Scientist: The target is the phosphohistidine phosphatase SixA from Actinomycetota.

Target sequence: MQLYLVRHAEATPGDPDELRPLSDEGREQARELGERLRADGVAPDVVLTSPLLRARETGEALARATGARYEADARLAPGATVETVKEAVSGRGERVVVVGHQPDCGRIAATLGGGEEPRFPAAGMVVLQL

Starting minibinder: SKELEKRINKHIKLFEKLLSNKDPEVRELARNFLYAAKMKNIERKLKFHINVTKDILKYVEGEDKKALEEALKDFQEALEIAQAQ

The two are predicted to dock like this:
């Protein structure tokens, strides 16, 4: 299966941390990524997100652009690993988008790709094989 | 353990200072570090702290870099202790 591993888009500062929404720039970043996925013909079976608001808002934008549904999964919260991602995506289809956090995304990408850890900017994406 | 938490807590003010860093990436990573106080599993928390600190080091120079390198050493030693228990 293909994993589309996404770091959430830029968020505003604030308290409580879990409720920090996307910034205006973050909303544009997420919209642009969603349009890239649509233009490339990517049709995810589902978009899974960290339960933190910034990840949910990023995932919602990607789901809307691609026609997929989205849902939160607590296993994708900060601290996610290859193992927790494998658990979350198990049985969810052949193309799954996962929206998570740094440094988790970079570590997961390096582990699955077998190479150097990539830089993972806000709304950055790496496609990985599980 | 309380000793492992002390090693983490020794460096909390450094990460709080980084919330005001010029680089927005450093600010976001510092927030992620401070969020991890909610993690209950000490070994997972330490692994996360090590990873966040390594990422911040990609962007930081000078005295903050030296302080972060000290923090990284302390977290790595704490992880070894946690894994030996």
């Amino acid at each position: 299966m293909q994993l589309y591993l996404v770091r959430h888009a830029e968020a505003t500062p604030g308290d409580p941390d879990e409720l920090r929404p996307l910034s205006d720039e973050g909303r544009e970043q997420a919209r642009e990524l969603g349009e890239r996925l649509r233009a490339d013909g990517v049709a995810p079976d589902v978009v899974l997100t960290s339960p933190l608001l910034r990840a949910r808002e990023t995932g919602e934008a990607l789901a809307r652009a691609t026609g997929a549904r989205y849902e939160a999964d607590a296993r994708l919260a900060p601290g996610a690993t290859v193992e927790t991602v494998k658990e979350a995506v198990s049985g969810r289809g052949e193309r799954v988008v996962v929206v998570g956090h740094q440094p988790d995304c970079g570590r997961i990408a390096a582990t699955l790709g077998g190479g150097e850890e990539p830089r993972f900017p806000a709304a950055g994406m790496v496609v990985l094989q599980l | 353990s309380k000793e492992l938490e002390k090693r983490i807590n020794k460096h909390i003010k450094l990460f709080e200072k980084l919330l005001s860093n010029k680089d927005p990436e450093v600010r976001e990573l510092a927030r992620n570090f401070l969020y991890a106080a909610k993690m209950k599993n000490i070994e997972r928390k330490l692994k996360f702290h090590i990873n966040v600190t390594k990422d911040i080091l990609k962007y930081v120079e000078g005295e903050d870099k030296k302080a972060l390198e000290e923090a990284l050493k302390d977290f790595q030693e704490a992880l070894e202790i946690a894994q030996a228990q």

All structures and binding effects discussed here are computed rather than measured.

The first round is E28D, in the binder's second helix, where E28 forms salt bridges with target R20 and R54. How does it affect the favourability of binding?

Colleague: Predicted favourability drops steeply, and the variant has no reliable docked position. Aspartate keeps the charge but is one carbon shorter, so it probably cannot reach the arginines as well.

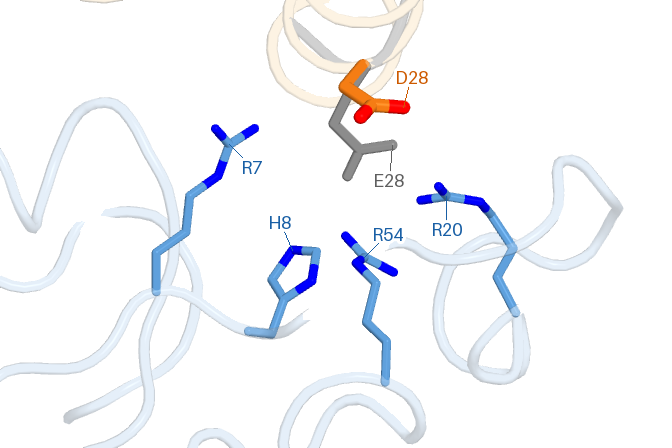
E28D overlaid on the earlier pose, with the old side chain gray, the new one orange, and target R7, H8, R20 and R54 blue. Only one of the repeated predictions is pictured each time, with dashes for its possible hydrogen bonds; the description keeps to bonds found in a majority of the models.

Scientist: In the binder's third helix, D55 touches target P103 and lies near the like charge of E117. Does D55P increase binding, decrease it or leave it unchanged?

Colleague: It decreases predicted binding and leaves the contacts uncertain. Proline removes the charge but likely disrupts the helix.

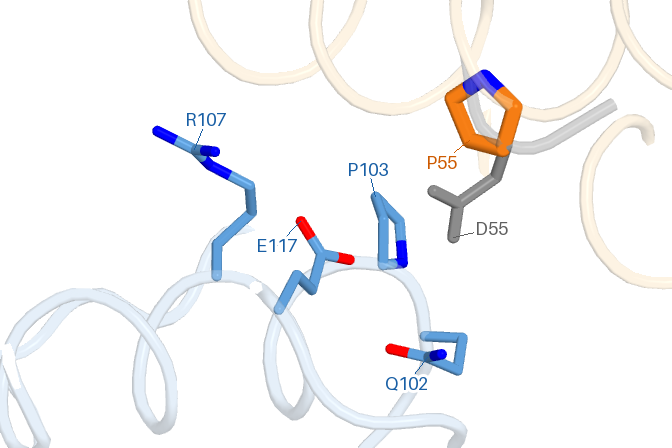
D55P with target Q102, P103, R107 and E117.

Scientist: Binder Y35 rests against target D17, L52 and P78, and binder F48 against P78, G79 and P103. Does Y35R with F48K enhance affinity?

Colleague: No, expected affinity is greatly diminished, with no dependable pose. Charged side chains probably suit this largely nonpolar patch poorly, though either change could be responsible.

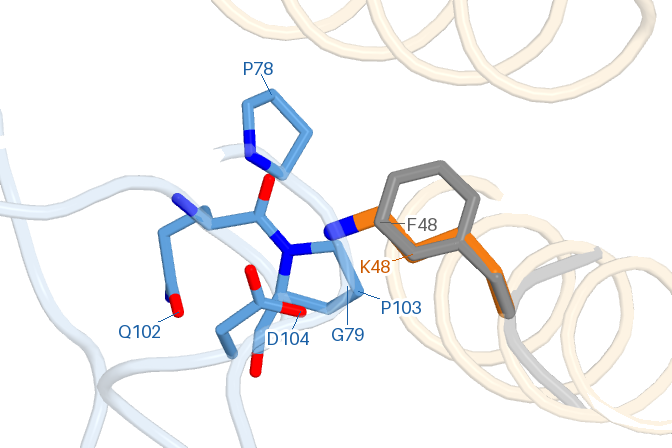
F48K overlaid on the earlier pose, with target P78, G79 and P103.

Scientist: Binder R31 touches target P13 and the similarly charged R20, while binder N51 touches target P103 and hydrogen-bonds to R107. What do R31W and N51E do to binding?

Colleague: Modelled binding becomes much less favourable, and the placement is uncertain. Tryptophan may be too bulky, or glutamate too long.

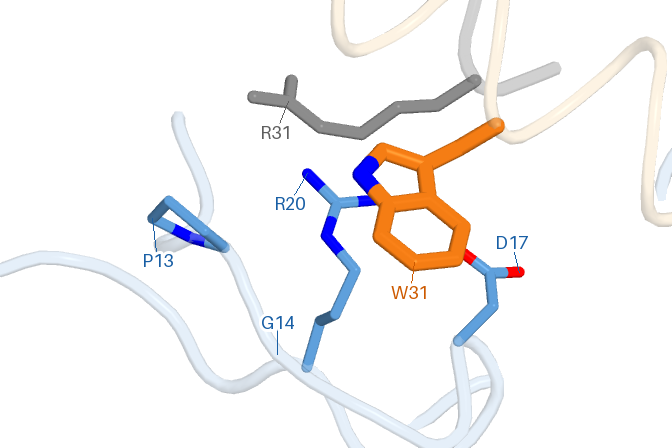
R31W with target P13, G14, D17 and R20.

Scientist: How would you classify N51D with D55E? Both old residues touch target P103, with N51 bonded to target R107 and D55 near target E117.

Colleague: As a large increase in predicted binding, making this the current lead. D51 forms a salt bridge with target R107 and leaves P103. E55 still touches P103 near E117, and binder Y59 loses its hydrogen bond to target R119. The new charge pair is a plausible cause, but neither change appears alone.

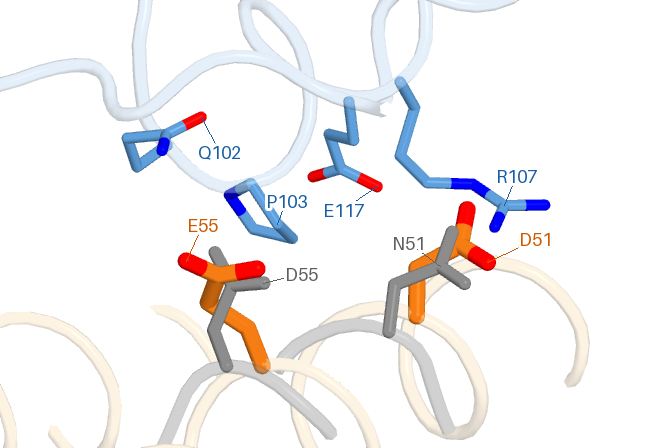
N51D and D55E with target Q102, P103, R107 and E117.

Scientist: Does R31F with E55K improve on that lead? R31 lies against target P13 and R20, and E55 against target P103.

Colleague: No, computed affinity is much lower, and no clear pose emerges. Both changes remove a nearby like charge, so simple charge matching doesn't explain it.

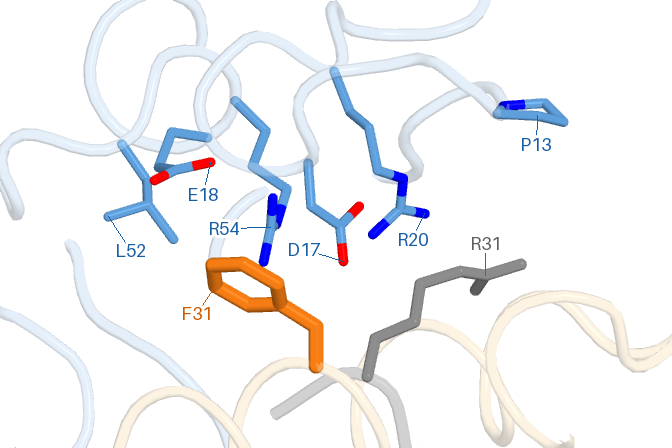
R31F with target P13, D17, R20 and R54.

Scientist: R31S and E55I replace those same neighbours of target R20 and P103. How does favourability respond?

Colleague: It goes down in the prediction. S31 hydrogen-bonds to target D17 and R20, and binder I55 and D51 both touch target P103. Serine may cover too little surface, though the isoleucine could also be the cost.

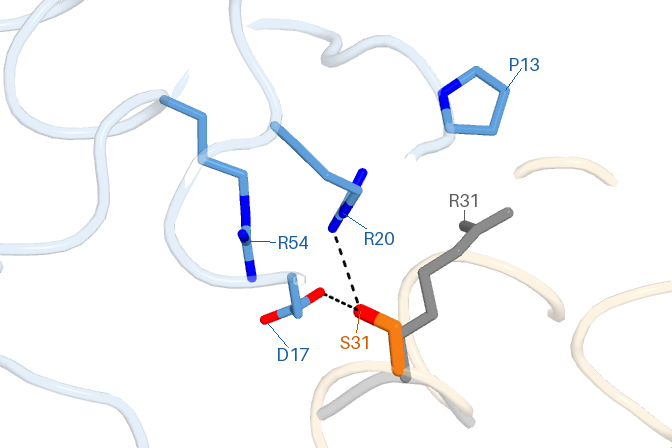
R31S with target P13, D17, R20 and R54.

Scientist: Binder F48 covers target P78, G79 and P103, and binder D51 pairs with target R107. How do you classify F48R with D51Y?

Colleague: Predicted binding is sharply decreased, without a trustworthy pose. The pair likely sacrifices both nonpolar packing and the salt bridge.

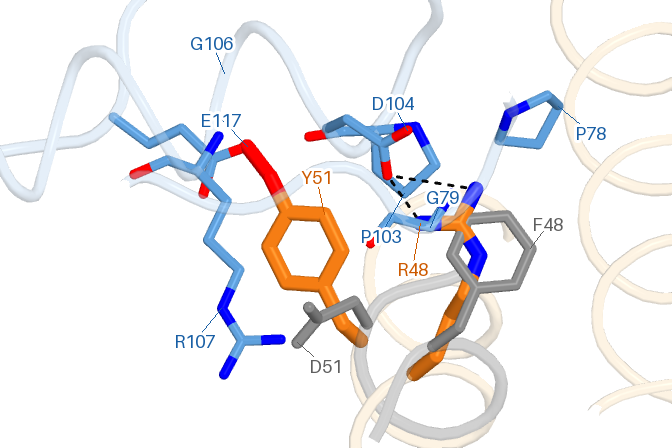
F48R and D51Y with target P78, G79, P103 and R107.

Scientist: In the binder's second helix, E25 forms a salt bridge with target R7. Does E25K enhance affinity?

Colleague: No, it is predicted to be far weaker, and the docking is unresolved. Lysine presumably turns attraction to R7 into repulsion.

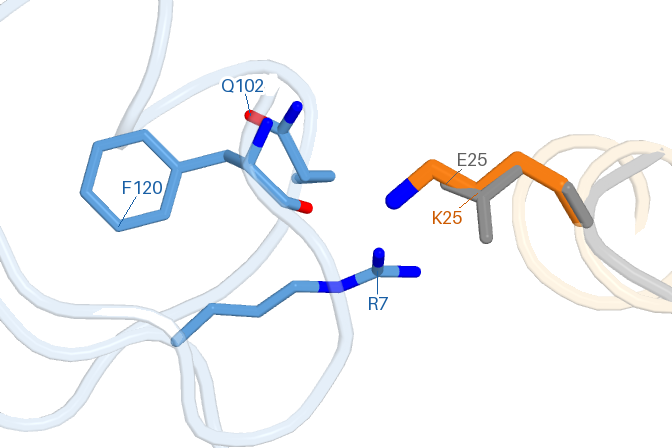
E25K overlaid on the earlier pose, with target R7, Q102 and F120.

Scientist: H49, in the binder's third helix, makes no lasting contact with the target. How does H49Y affect favourability?

Colleague: Computed favourability goes up, so Y49 joins D51 and E55 in the current lead. It makes no lasting contact either, but binder R31 trades target P13 for D17, and binder N32 now touches target P78. The effect may be indirect, perhaps through how the helices sit together.

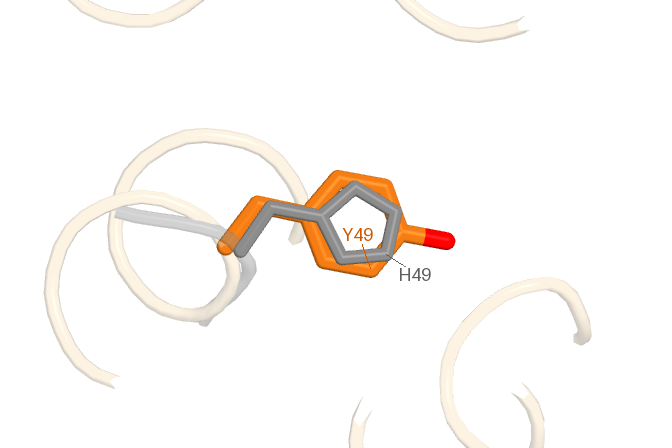
H49Y, with no target residue close enough to draw.

Scientist: Binder K38 pairs with target E18, and binder E55 sits by target P103 and E117. Is binding increased, decreased or unchanged by K38H with E55R?

Colleague: Greatly decreased in the prediction, with no settled pose. Mostly neutral histidine would weaken the charge pair, and arginine may fit poorly at 55. Their effects can't be separated.

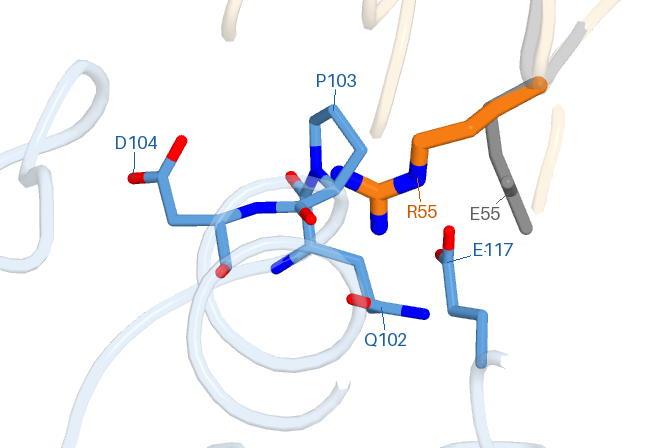
E55R overlaid on the earlier pose, with target Q102, P103, D104 and E117.

Scientist: Does F48L with D51Y beat the current lead? It replaces the ring on target P78, G79 and P103, and the acid facing R107.

Colleague: No, expected affinity falls a long way, and the contacts are uncertain. Leucine keeps 48 nonpolar, but both variants containing D51Y fare badly, so losing the acid may be enough.

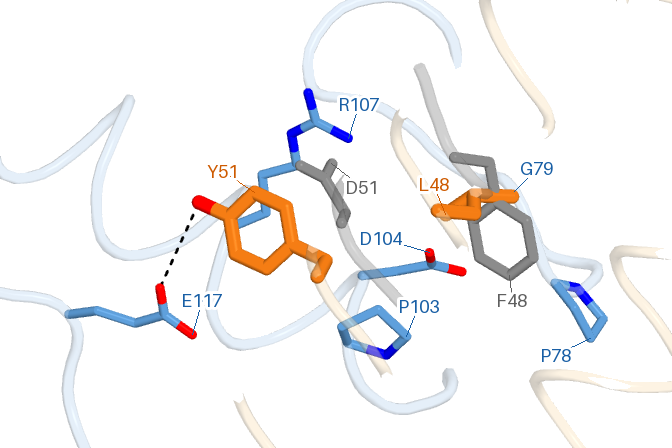
F48L and D51Y with target P78, G79, P103 and R107.

Scientist: E25K comes up again, now alongside Y49, replacing the partner of target R7. What happens to favourability?

Colleague: Predicted favourability plunges again, with no reliable placement. That supports a need for negative charge opposite R7.

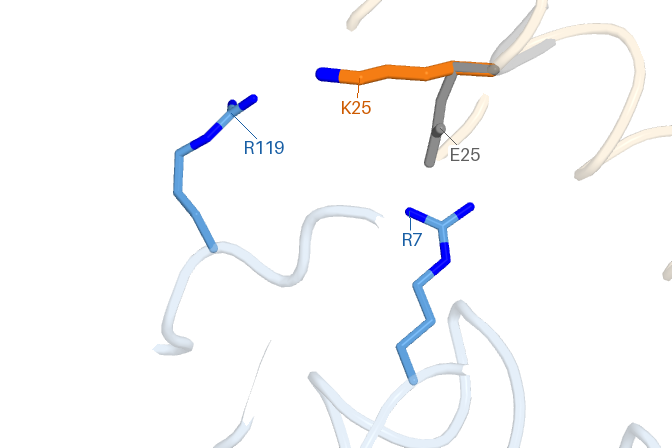
E25K overlaid on the earlier pose, with target R7 and R119.

Scientist: Binder E28 now hydrogen-bonds to target H8 besides bridging R20 and R54, and binder D51 still pairs with target R107. How would you classify E28D with D51F?

Colleague: Modelled binding is strongly decreased, and the pose is undetermined. E28D is already damaging alone, and losing the acid at 51 may add to that.

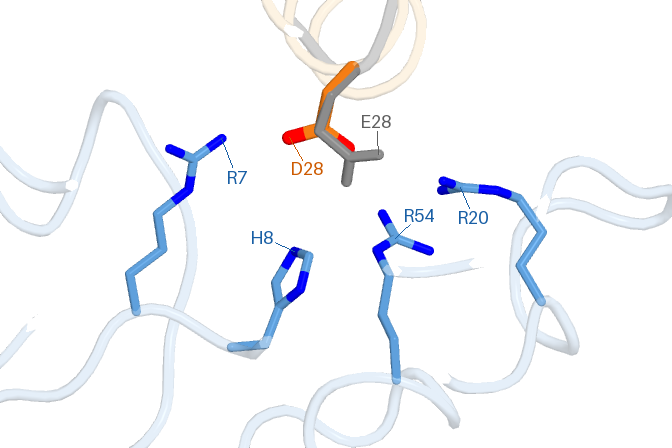
E28D overlaid on the earlier pose, with target R7, H8, R20 and R54.

Scientist: N21 sits in a binder loop without persistent target contact. Does N21H enhance affinity?

Colleague: No, predicted affinity is comparable, so the current lead keeps N21. H21 doesn't engage the target either. Binder R31 gains salt bridges to target D15 and D17 and a hydrogen bond to the G14 backbone, without evident benefit.

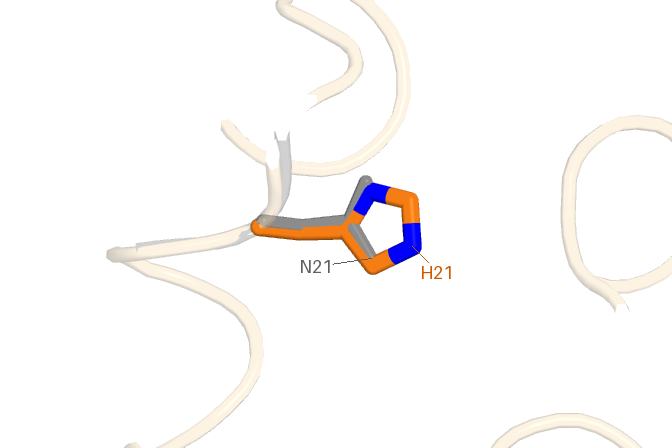
N21H, with no target residue close enough to draw.

Scientist: Binder R31 leans on target D17 and R20, while E80, in the binder's fourth helix, has no regular target partner. How do R31Y and E80K affect favourability?

Colleague: It rises in the prediction, and both enter the current lead. Y31 still touches D17 and R20 and hydrogen-bonds to the target's G14 backbone, while binder E28 gains packing against target H8. K80 finds no partner. Tyrosine plausibly relieves repulsion from R20 and offers a hydroxyl that phenylalanine and tryptophan lack, but every change at 31 comes paired with another, so the credit is uncertain.

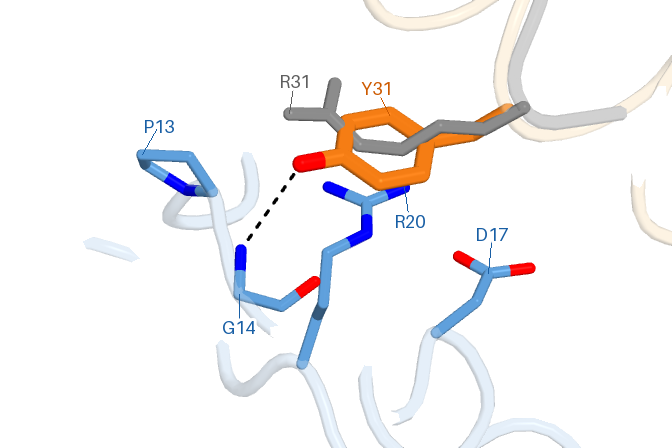
R31Y with target P13, G14, D17 and R20.

Scientist: Binder Y35 now nestles against target E18, L52, A77 and P78, and binder K38 pairs with E18. How do you classify Y35I with K38R?

Colleague: As a large decrease in computed binding, with no credible pose. Arginine keeps the charge, so losing the broad tyrosine ring is the likelier cause, though it isn't isolated.

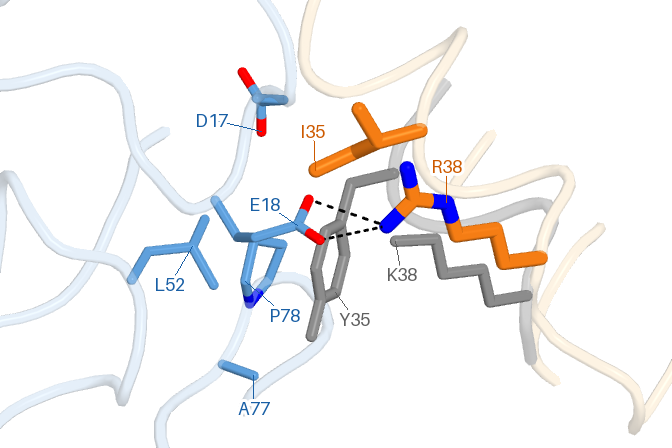
Y35I and K38R with target D17, E18, L52, A77 and P78.

Scientist: Which design comes out best overall?

Colleague: The one carrying R31Y, H49Y, N51D, D55E and E80K. It is predicted to bind far better than the start, with a confidently modelled interface.

Final sequence: SKELEKRINKHIKLFEKLLSNKDPEVRELAYNFLYAAKMKNIERKLKFYIDVTKEILKYVEGEDKKALEEALKDFQEALKIAQAQ

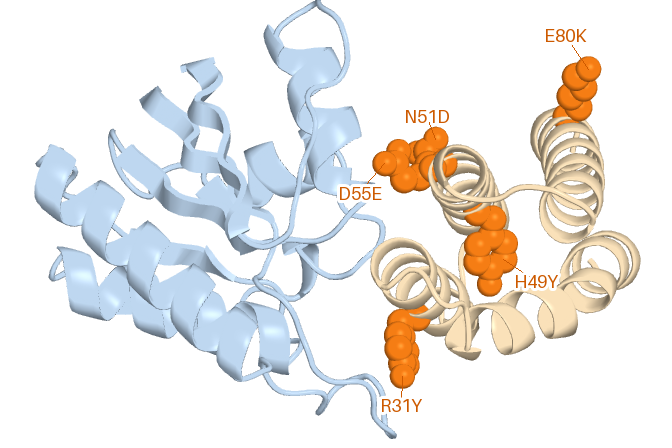
The final complex, with the target pale blue, the binder pale orange and side chains that differ from the start as orange spheres.

Scientist: What does this target want from a binder?

Colleague: The predictions favour acids facing its arginines: binder E25 at target R7, E28 at R20 and R54, and D51 at R107. The evidence is cleanest at 25 and 28, where reversing the first's charge or shortening the second is very costly.

They also favour aromatic rings at binder 35 and 48, covering the target loops around L52, P78 and P103, tyrosine at 31 beside target G14, D17 and R20, and lysine at 38 opposite target E18. These preferences rest on paired changes. Tyrosine at binder 49 helps on its own, apparently indirectly. Binder L29, N32, R44 and V52 complete the interface, but their alternatives are untested.

At binder 55, the predictions tolerate glutamate despite nearby target E117. They argue against proline there and, less directly, against positive charge at 48 or 55 and aromatic rings at 51.